Mutating a nanobody against dihydromonapterin reductase

The target was dihydromonapterin reductase from Gammaproteobacteria. Its binding site centred on a helix bearing both acidic and hydrophobic side chains, together with the surrounding loops.

Target sequence: MKSLTPALRAIIHNASEWKPETRDTALCDTLQAMMQVHVAAPYLLNHELESLLRGHGQAGSDIIHLTDYVAERGSDKHIAYAASKAALENMTLSFALKLAPEVKVNAIAPALIMFNTDDDADYRQRSLNKSLMKIAPGEQEIVRLVEYLLASRYVTGRSHAVDGGRHLR

Starting nanobody sequence: QVQLVESGGGLVRPGGSLRLSCAASGSTSRNILTGWYRQAPGKQRELVARIFSSGITDYADSVKGRFTISRDNAKNAVYLQMNSLKPEDTAVYYCNALYFDGELTQYWGQGTQVTVSS

A model of the two together, with the target as the first chain:
Amino acid sequence: MKSLTPALRAIIHNASEWKPETRDTALCDTLQAMMQVHVAAPYLLNHELESLLRGHGQAGSDIIHLTDYVAERGSDKHIAYAASKAALENMTLSFALKLAPEVKVNAIAPALIMFNTDDDADYRQRSLNKSLMKIAPGEQEIVRLVEYLLASRYVTGRSHAVDGGRHLR
Amino acid sequence: QVQLVESGGGLVRPGGSLRLSCAASGSTSRNILTGWYRQAPGKQRELVARIFSSGITDYADSVKGRFTISRDNAKNAVYLQMNSLKPEDTAVYYCNALYFDGELTQYWGQGTQVTVSS
Repeated sequence: MKSLTPALRAIIHNASEWKPETRDTALCDTLQAMMQVHVAAPYLLNHELESLLRGHGQAGSDIIHLTDYVAERGSDKHIAYAASKAALENMTLSFALKLAPEVKVNAIAPALIMFNTDDDADYRQRSLNKSLMKIAPGEQEIVRLVEYLLASRYVTGRSHAVDGGRHLR
Repeated sequence: QVQLVESGGGLVRPGGSLRLSCAASGSTSRNILTGWYRQAPGKQRELVARIFSSGITDYADSVKGRFTISRDNAKNAVYLQMNSLKPEDTAVYYCNALYFDGELTQYWGQGTQVTVSS
């Protein structure tokens, strides 16, 4: 998109890739990929689009980072991924400080939201058992939160977990 | 994949009315919001009106009281009724929509010209 793109009311960073650390992938490549997608790309885009986001005047603008509940809990199987999402959580704070009051900056930190059609019954049951609420709530949980954040005049610099209490397990 | 198709633009005299339509196709994803933006020559694109899936609406100050955004869920369409049009409303009007289906994606229409001139 060219630097002359019209002023936008919201930028939502949701490019995400999740790869387990496996024996088939060099550790450096995994780390670089996770940091590029979850950290470098949002960092550069937020800076590049800053003037466009501030151009809305009194209406205000939003940046939303899609993070992950593991960012604050950690993961023994997805260390590079969790680290990259933790960096994105901190960037939420830093950009909120930098861009206030013209631009609100928040994160959404999900756990299980919905299953793929290919997920078998045993996998589904094990996954449901990992949270306190024991459901896959579906897309509407994210939709309602995004609506709340975009409509708010006051909420900025926060990570909003949608994890069914999994962070406590 | 979502495709947005705008229609209803044209030439009108000052004080006239137009109704823009934005029809969405090609997706089972959840719409979060749909809005109208406009860009006049030499100016930045600006928000005109937006409507959330919940029905909450938001308007630019310059169009409040004259423009109304609405949604028809059965037709998967969003409308912008533009009344009391002024020459300064002349612009290309773009539909924009935000969807979620595991990731958040914005889509833009190609734009429709609105010209208000005597």

Nothing was measured at the bench; all structures and outcomes were computed predictions. Residues were numbered sequentially along each chain, without an antibody numbering scheme. Each mutant was made from the best design so far, the incumbent, and compared with it, and mutations carried forward only when the mutant took its place.

Incorporating arginine in place of the binder's Gly102, in CDR3, was predicted to reduce affinity. The glycine had only grazed the target's Leu66, Met114 and Glu139. With the long, positive side chain, the mutant could not be placed reliably on the target, leaving no contacts to explain the loss.

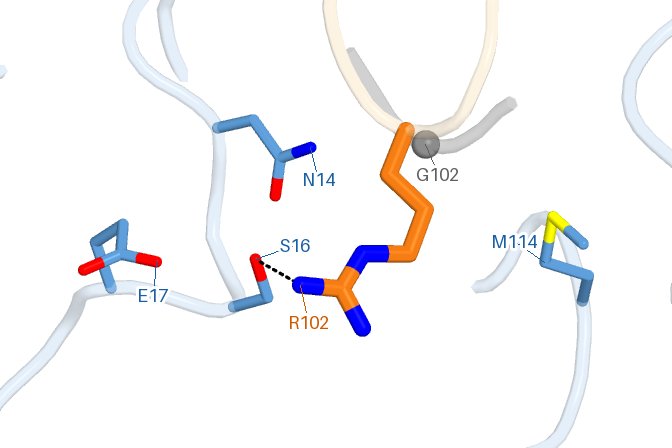
Arginine (new side chain, orange) in place of the binder's Gly102 (old, gray), with target residues Asn14, Ser16, Glu17 and Met114 in blue. Throughout, dashed lines are the polar contacts of just the one model drawn; only those that persist from model to model count as bonds in the text.

A mutant with lysine in place of Arg30, in CDR1, and again arginine in place of Gly102 underperformed the incumbent in predicted binding. Arg30 had rested against the target's Glu139 and Val143 and hydrogen-bonded to its Gln140. No dependable complex emerged, as with the mutation at 102 alone, so the lysine could not be blamed.

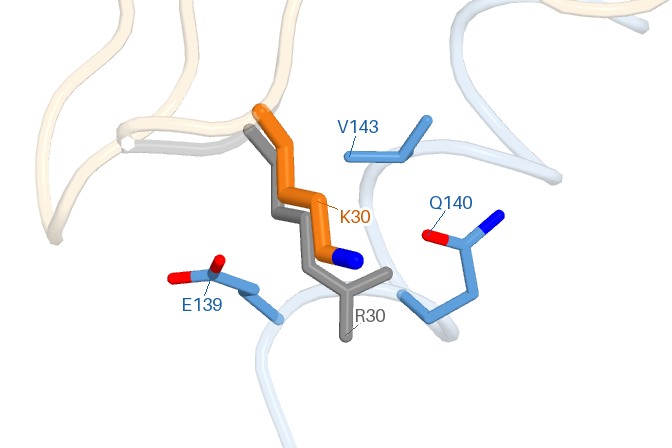
Lysine in place of the binder's Arg30, with the target's Glu139, Gln140 and Val143.

Set against the incumbent, lysine in place of Arg30 by itself was computed to be about equivalent. Lysine kept the contact with the target's Glu139 but gave up those with Val143 and Gln140, suggesting that these had contributed little.

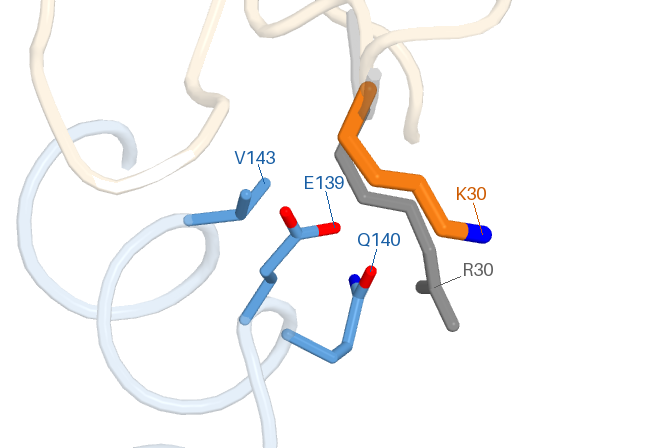
The lone mutation to lysine at binder position 30, beside the target's Glu139, Gln140 and Val143.

With valine in place of Ile32 in CDR1 and aspartate in place of Ser54 in CDR2, the binder was predicted to engage the target less strongly than the incumbent did. Ile32 had covered the target's Val143 and Val146, while the backbone of Ser54 had hydrogen-bonded to the target's Glu147. Aspartate may have repelled that glutamate, but the mutant's placement was uncertain and neither mutation was tried alone.

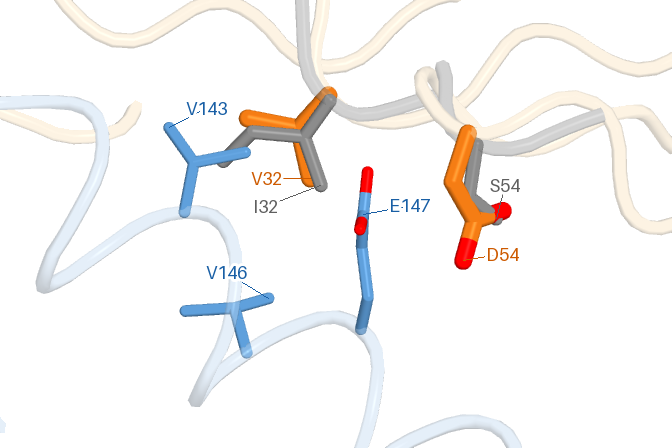
Valine and aspartate in place of the binder's Ile32 and Ser54, with the target's Val143, Val146 and Glu147.

The short version for tyrosine in place of Phe100 with arginine in place of Gly102, both in CDR3, was better predicted binding, and this mutant became the incumbent. Tyrosine kept phenylalanine's contacts with the target's Glu139 and Ile142, though not Val143. Arginine now lay against the target's Met114 and hydrogen-bonded to its Asn116 and to the backbone of its Met114 and Phe115. The binder's Arg30 gained a salt bridge to the target's Glu139, although the binder's negative Asp101 also came near that acid. Because the same arginine had hurt alongside Phe100, its value apparently depended on the tyrosine.

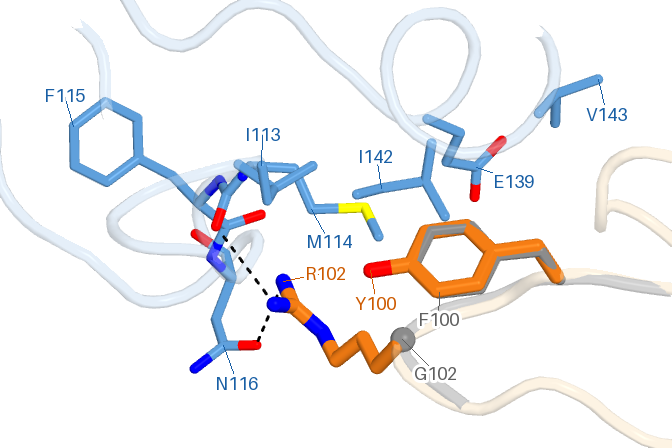
Tyrosine and arginine in place of the binder's Phe100 and Gly102, with target residues including Met114, Phe115, Asn116, Glu139 and Ile142.

Incorporating histidine in place of Arg30 was predicted to leave affinity about unchanged, so the incumbent stayed. Histidine still touched the target's Glu139 but lost the salt bridge and the contacts with Gln140 and Val143, while the binder's Gln44 met the target's Leu52. The salt bridge thus seemed dispensable.

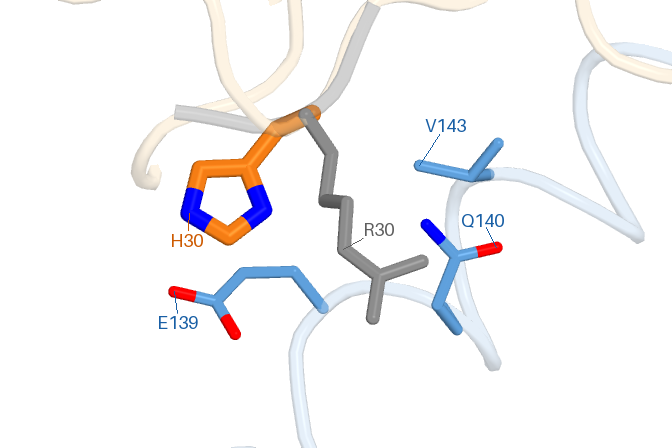
Histidine in place of the binder's Arg30, with the target's Glu139, Gln140 and Val143.

The mutant with tyrosine in place of Leu33, in CDR1, outperformed the incumbent in modelled binding and replaced it. Leucine had scarcely reached the target's Leu150, whereas the larger ring settled against it. Covering this hydrophobic residue probably outweighed a lost contact between the binder's Phe52 and the target's Ala151.

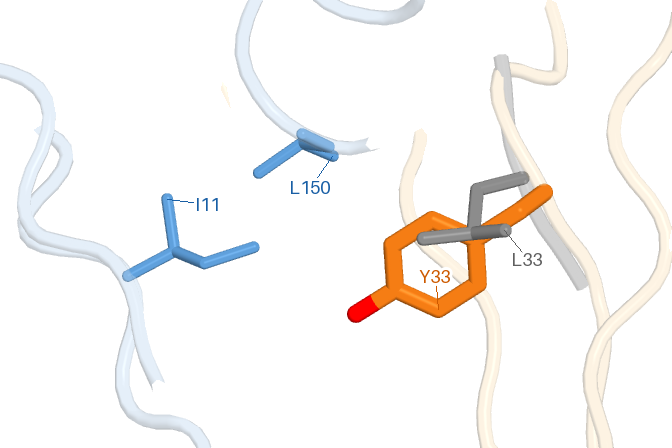
Tyrosine in place of the binder's Leu33, with the target's Ile11 and Leu150.

Compared with the new incumbent, alanine in place of Arg102 was computed to be far worse. Arginine had leaned on the target's Met114 and hydrogen-bonded to its Asn116, and without it no convincing complex formed. Alanine's methyl group presumably lacked both the reach and the hydrogen-bond donors to hold that loop.

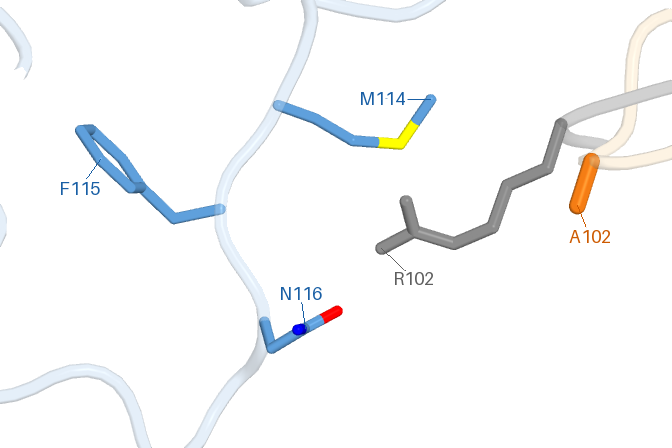
Alanine in place of the binder's Arg102, overlaid on the earlier design's pose, with the target's Met114, Phe115 and Asn116.

With aspartate in place of Asn31 in CDR1 and valine in place of Arg102, the binder was expected to engage the target far less strongly than the incumbent did. Asn31 had merely brushed the target's Val143, and the mutant found no reliable orientation. Losing the arginine could have been enough, given the alanine result, though aspartate may have added to the cost.

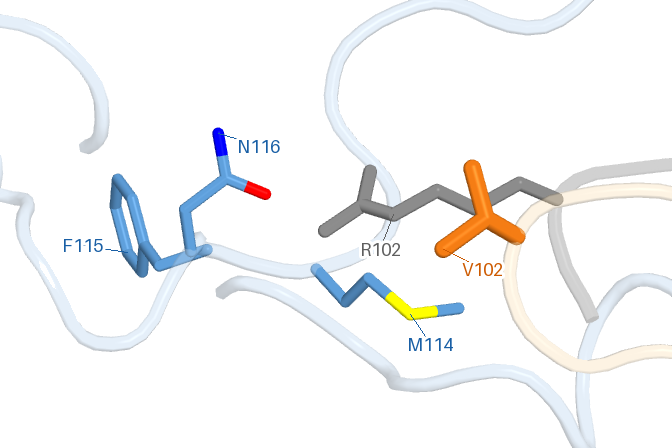
Valine in place of the binder's Arg102, with the target's Met114, Phe115 and Asn116.

For glycine in place of Ser29, valine in place of Ile32 and histidine in place of Asp101, the prediction, in short, was better binding, and all three carried forward. In CDR1, glycine lightly touched the target's Glu139, where serine had made no lasting contact, and valine kept isoleucine's contacts with the target's Val143 and Val146. In CDR3, histidine removed a negative charge near the target's Glu139, hydrogen-bonded to that residue and nestled against both it and Met114. The binder's Arg30 meanwhile lost its packing and salt bridge with that glutamate. Trading repulsion for a hydrogen bond was a plausible explanation, but no mutant isolated it.

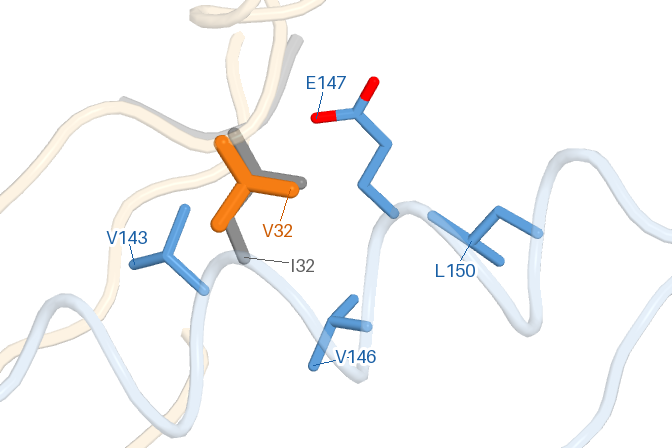
Valine in place of the binder's Ile32, with the target's Val143, Val146, Glu147 and Leu150.

Incorporating alanine in place of Gly29, along with tyrosine in place of Phe52 and glutamate in place of Ser54 in CDR2, was predicted to reduce affinity sharply. Alanine lost the light touch on the target's Glu139, while tyrosine, like phenylalanine, lay on the target's Glu147 and Leu150. Glutamate gained a hydrogen bond to the target's Gln140 and a salt bridge to its Arg144, but pressed a negative charge against Glu147, serine's former hydrogen-bond partner. Elsewhere the binder's Asp61 reached the target's Gln58, while the binder's Arg50 and Trp108 let go of the target's Leu150 backbone and Ala7, respectively. Repulsion may have contributed, though the three effects could not be separated.

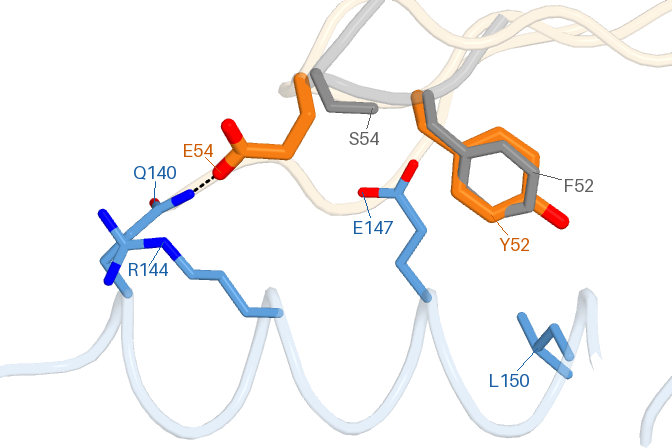
Tyrosine and glutamate in place of the binder's Phe52 and Ser54, with the target's Gln140, Arg144, Glu147 and Leu150.

The mutant with isoleucine in place of Val32 and phenylalanine in place of Glu103, a CDR3 residue, fell far short of the incumbent in predicted binding. Isoleucine touched the same target valines as before. Phenylalanine stayed against the target's Asn14 but could not reproduce glutamate's hydrogen bond to the target's Ser3, a possible but unconfirmed cause of the drop.

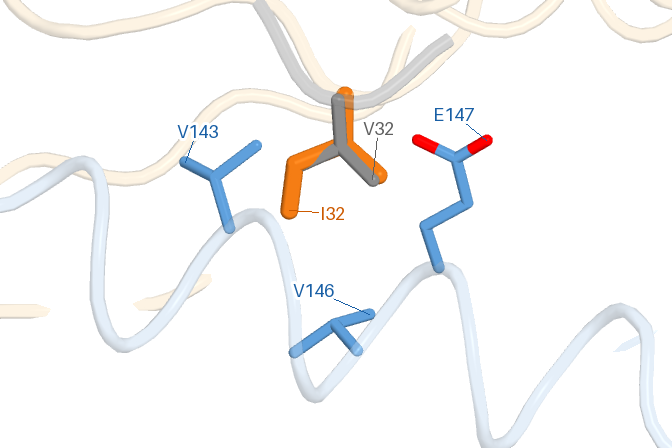
Isoleucine in place of the binder's Val32, with the target's Val143, Val146 and Glu147.

Relative to the incumbent, isoleucine in place of Val32 with leucine in place of Tyr100 was computed to be far worse. Tyrosine had sat on the target's Glu139 and Ile142, and the mutant could not be positioned with confidence. Leucine may have been a poor substitute for the broad ring, although isoleucine, shared with the previous mutant, was also a suspect.

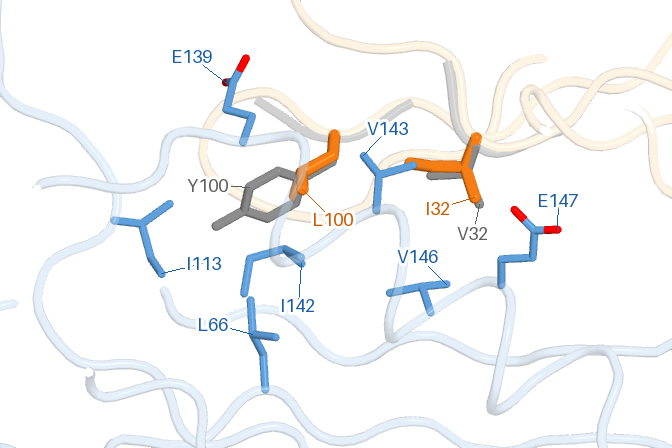
Isoleucine and leucine in place of the binder's Val32 and Tyr100, overlaid on the earlier design's pose, with target residues including Glu139, Ile142, Val143 and Val146.

With asparagine in place of both Gly29 and CDR3's Gln106, the modelled binder engaged the target far less strongly than the incumbent did. Glutamine had touched the target's Thr5 and hydrogen-bonded to the backbone of its Ala10, perhaps beyond the reach of a shorter amide. Neither asparagine made a lasting contact. The target's Glu139 also lost the binder's His101 as a partner, while gaining the binder's Arg30 and Arg102 backbone, so either site could have mattered.

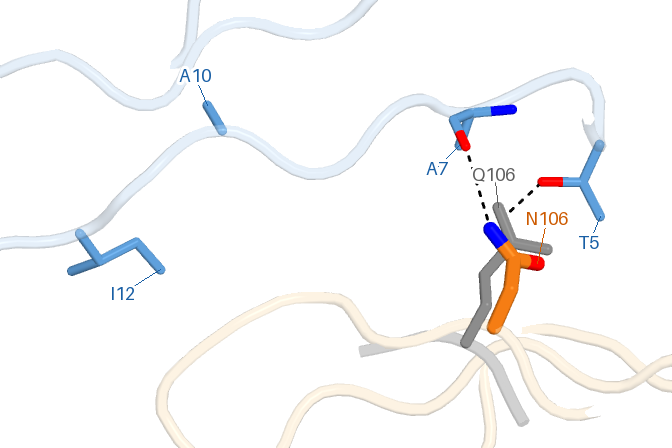
Asparagine in place of the binder's Gln106, with the target's Thr5, Ala7, Ala10 and Ile12.

The short version for lysine in place of Arg30 with leucine in place of Ile56, in CDR2, was better expected binding, and both mutations were kept. Lysine lay against the target's Glu139, whereas arginine had been touching its Val143. Leucine fitted against the target's Glu147, which isoleucine had only skimmed. The binder's framework residues Tyr37 and Arg45 also met the target's Ala7 and Pro6, respectively. Lysine's earlier neutrality hinted that leucine helped, but the background had since changed.

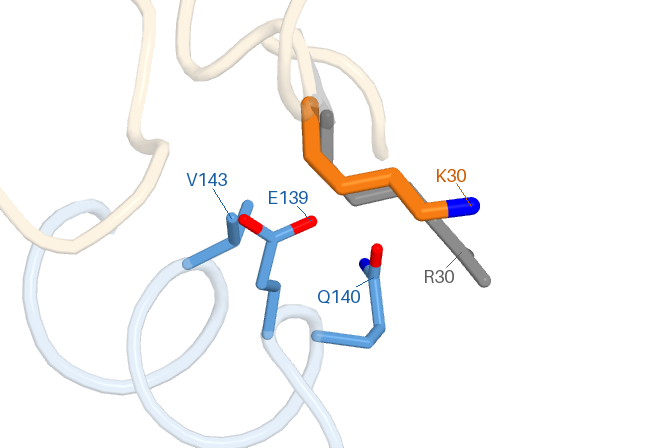
Lysine in place of the binder's Arg30, shown with the target's Glu139, Gln140 and Val143.

Incorporating leucine in place of Gly29 was predicted to lower affinity greatly. Glycine had made only glancing contact with the target's Glu139, yet the mutant yielded no trustworthy complex. Together with the losses in mutants bearing alanine or asparagine here, this suggested that CDR1 had come to rely on glycine's small size or backbone freedom.

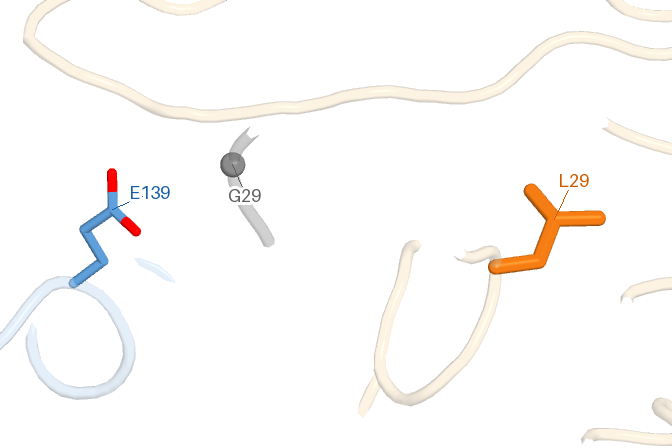
Leucine in place of the binder's Gly29, overlaid on the earlier design's pose, with the target's Glu139.

The mutant with histidine in place of Phe52 underperformed the incumbent in predicted binding by a wide margin. Histidine still touched the target's Glu147 and Leu150, but its smaller, more polar ring probably covered the leucine less well. The binder's Tyr37 and Leu56 lost their contacts with the target's Ala7 and Glu147, respectively. It was evidently not enough that the binder's Lys30 reached the target's Val143, or that the binder's Arg50 no longer sat near the target's like-charged Arg9.

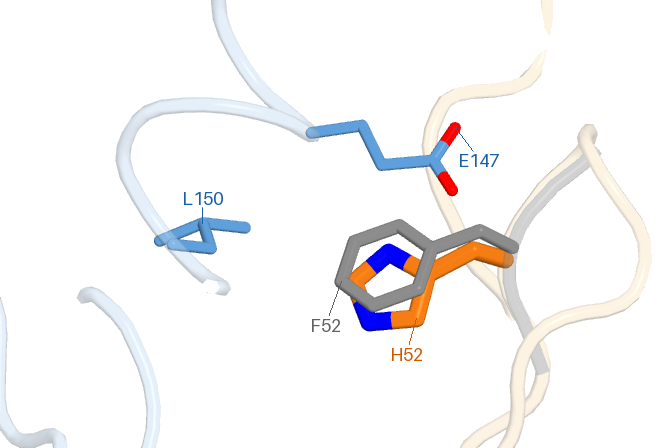
Histidine in place of the binder's Phe52, with the target's Glu147 and Leu150.

The best design overall carried Gly29, Lys30, Val32, Tyr33, Leu56, Tyr100, His101 and Arg102. It was predicted to bind far better than the starting nanobody, with a confidently modelled interface.

Final sequence: QVQLVESGGGLVRPGGSLRLSCAASGSTGKNVYTGWYRQAPGKQRELVARIFSSGLTDYADSVKGRFTISRDNAKNAVYLQMNSLKPEDTAVYYCNALYYHRELTQYWGQGTQVTVSS

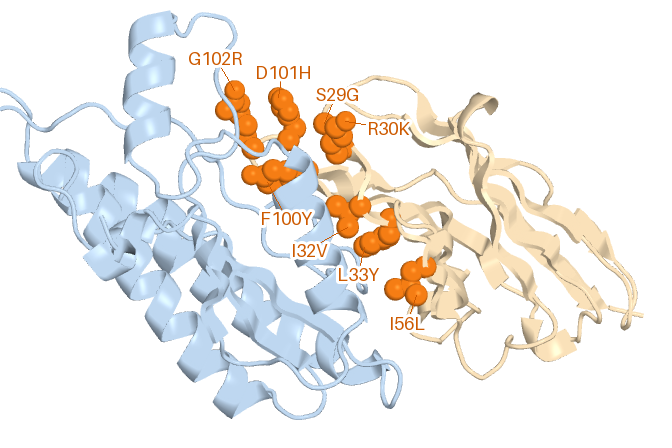
The whole final complex, with the target pale blue, the binder pale orange and side chains that differ from the start as orange spheres.

Against this target, the predictions favored a CDR3 combining Tyr100 on the target's Glu139 and Ile142, a hydrogen-bonding histidine at 101 beside that glutamate, and a long arginine at 102 reaching the target's Asn116. Along the helix they favored hydrophobic cover, with the binder's Val32 on the target's Val143 and Val146, and the binder's Tyr33 and Phe52 on the target's Leu150. Beside the target's Glu147 they favored designs with uncharged binder residues, Ser54 to hydrogen-bond and Leu56 to pack. Binder position 30 tolerated arginine, lysine or histidine, whereas position 29 fared best in designs with glycine.

The predictions argued against bulk at binder position 29, histidine at 52, arginine at 102 without Tyr100, and shortening that arginine once the pair was in place. Less firmly, because the evidence came from combined mutations, they argued against acidic side chains facing the target's Glu139 or Glu147, and against giving up the binder's polar Glu103 and Gln106.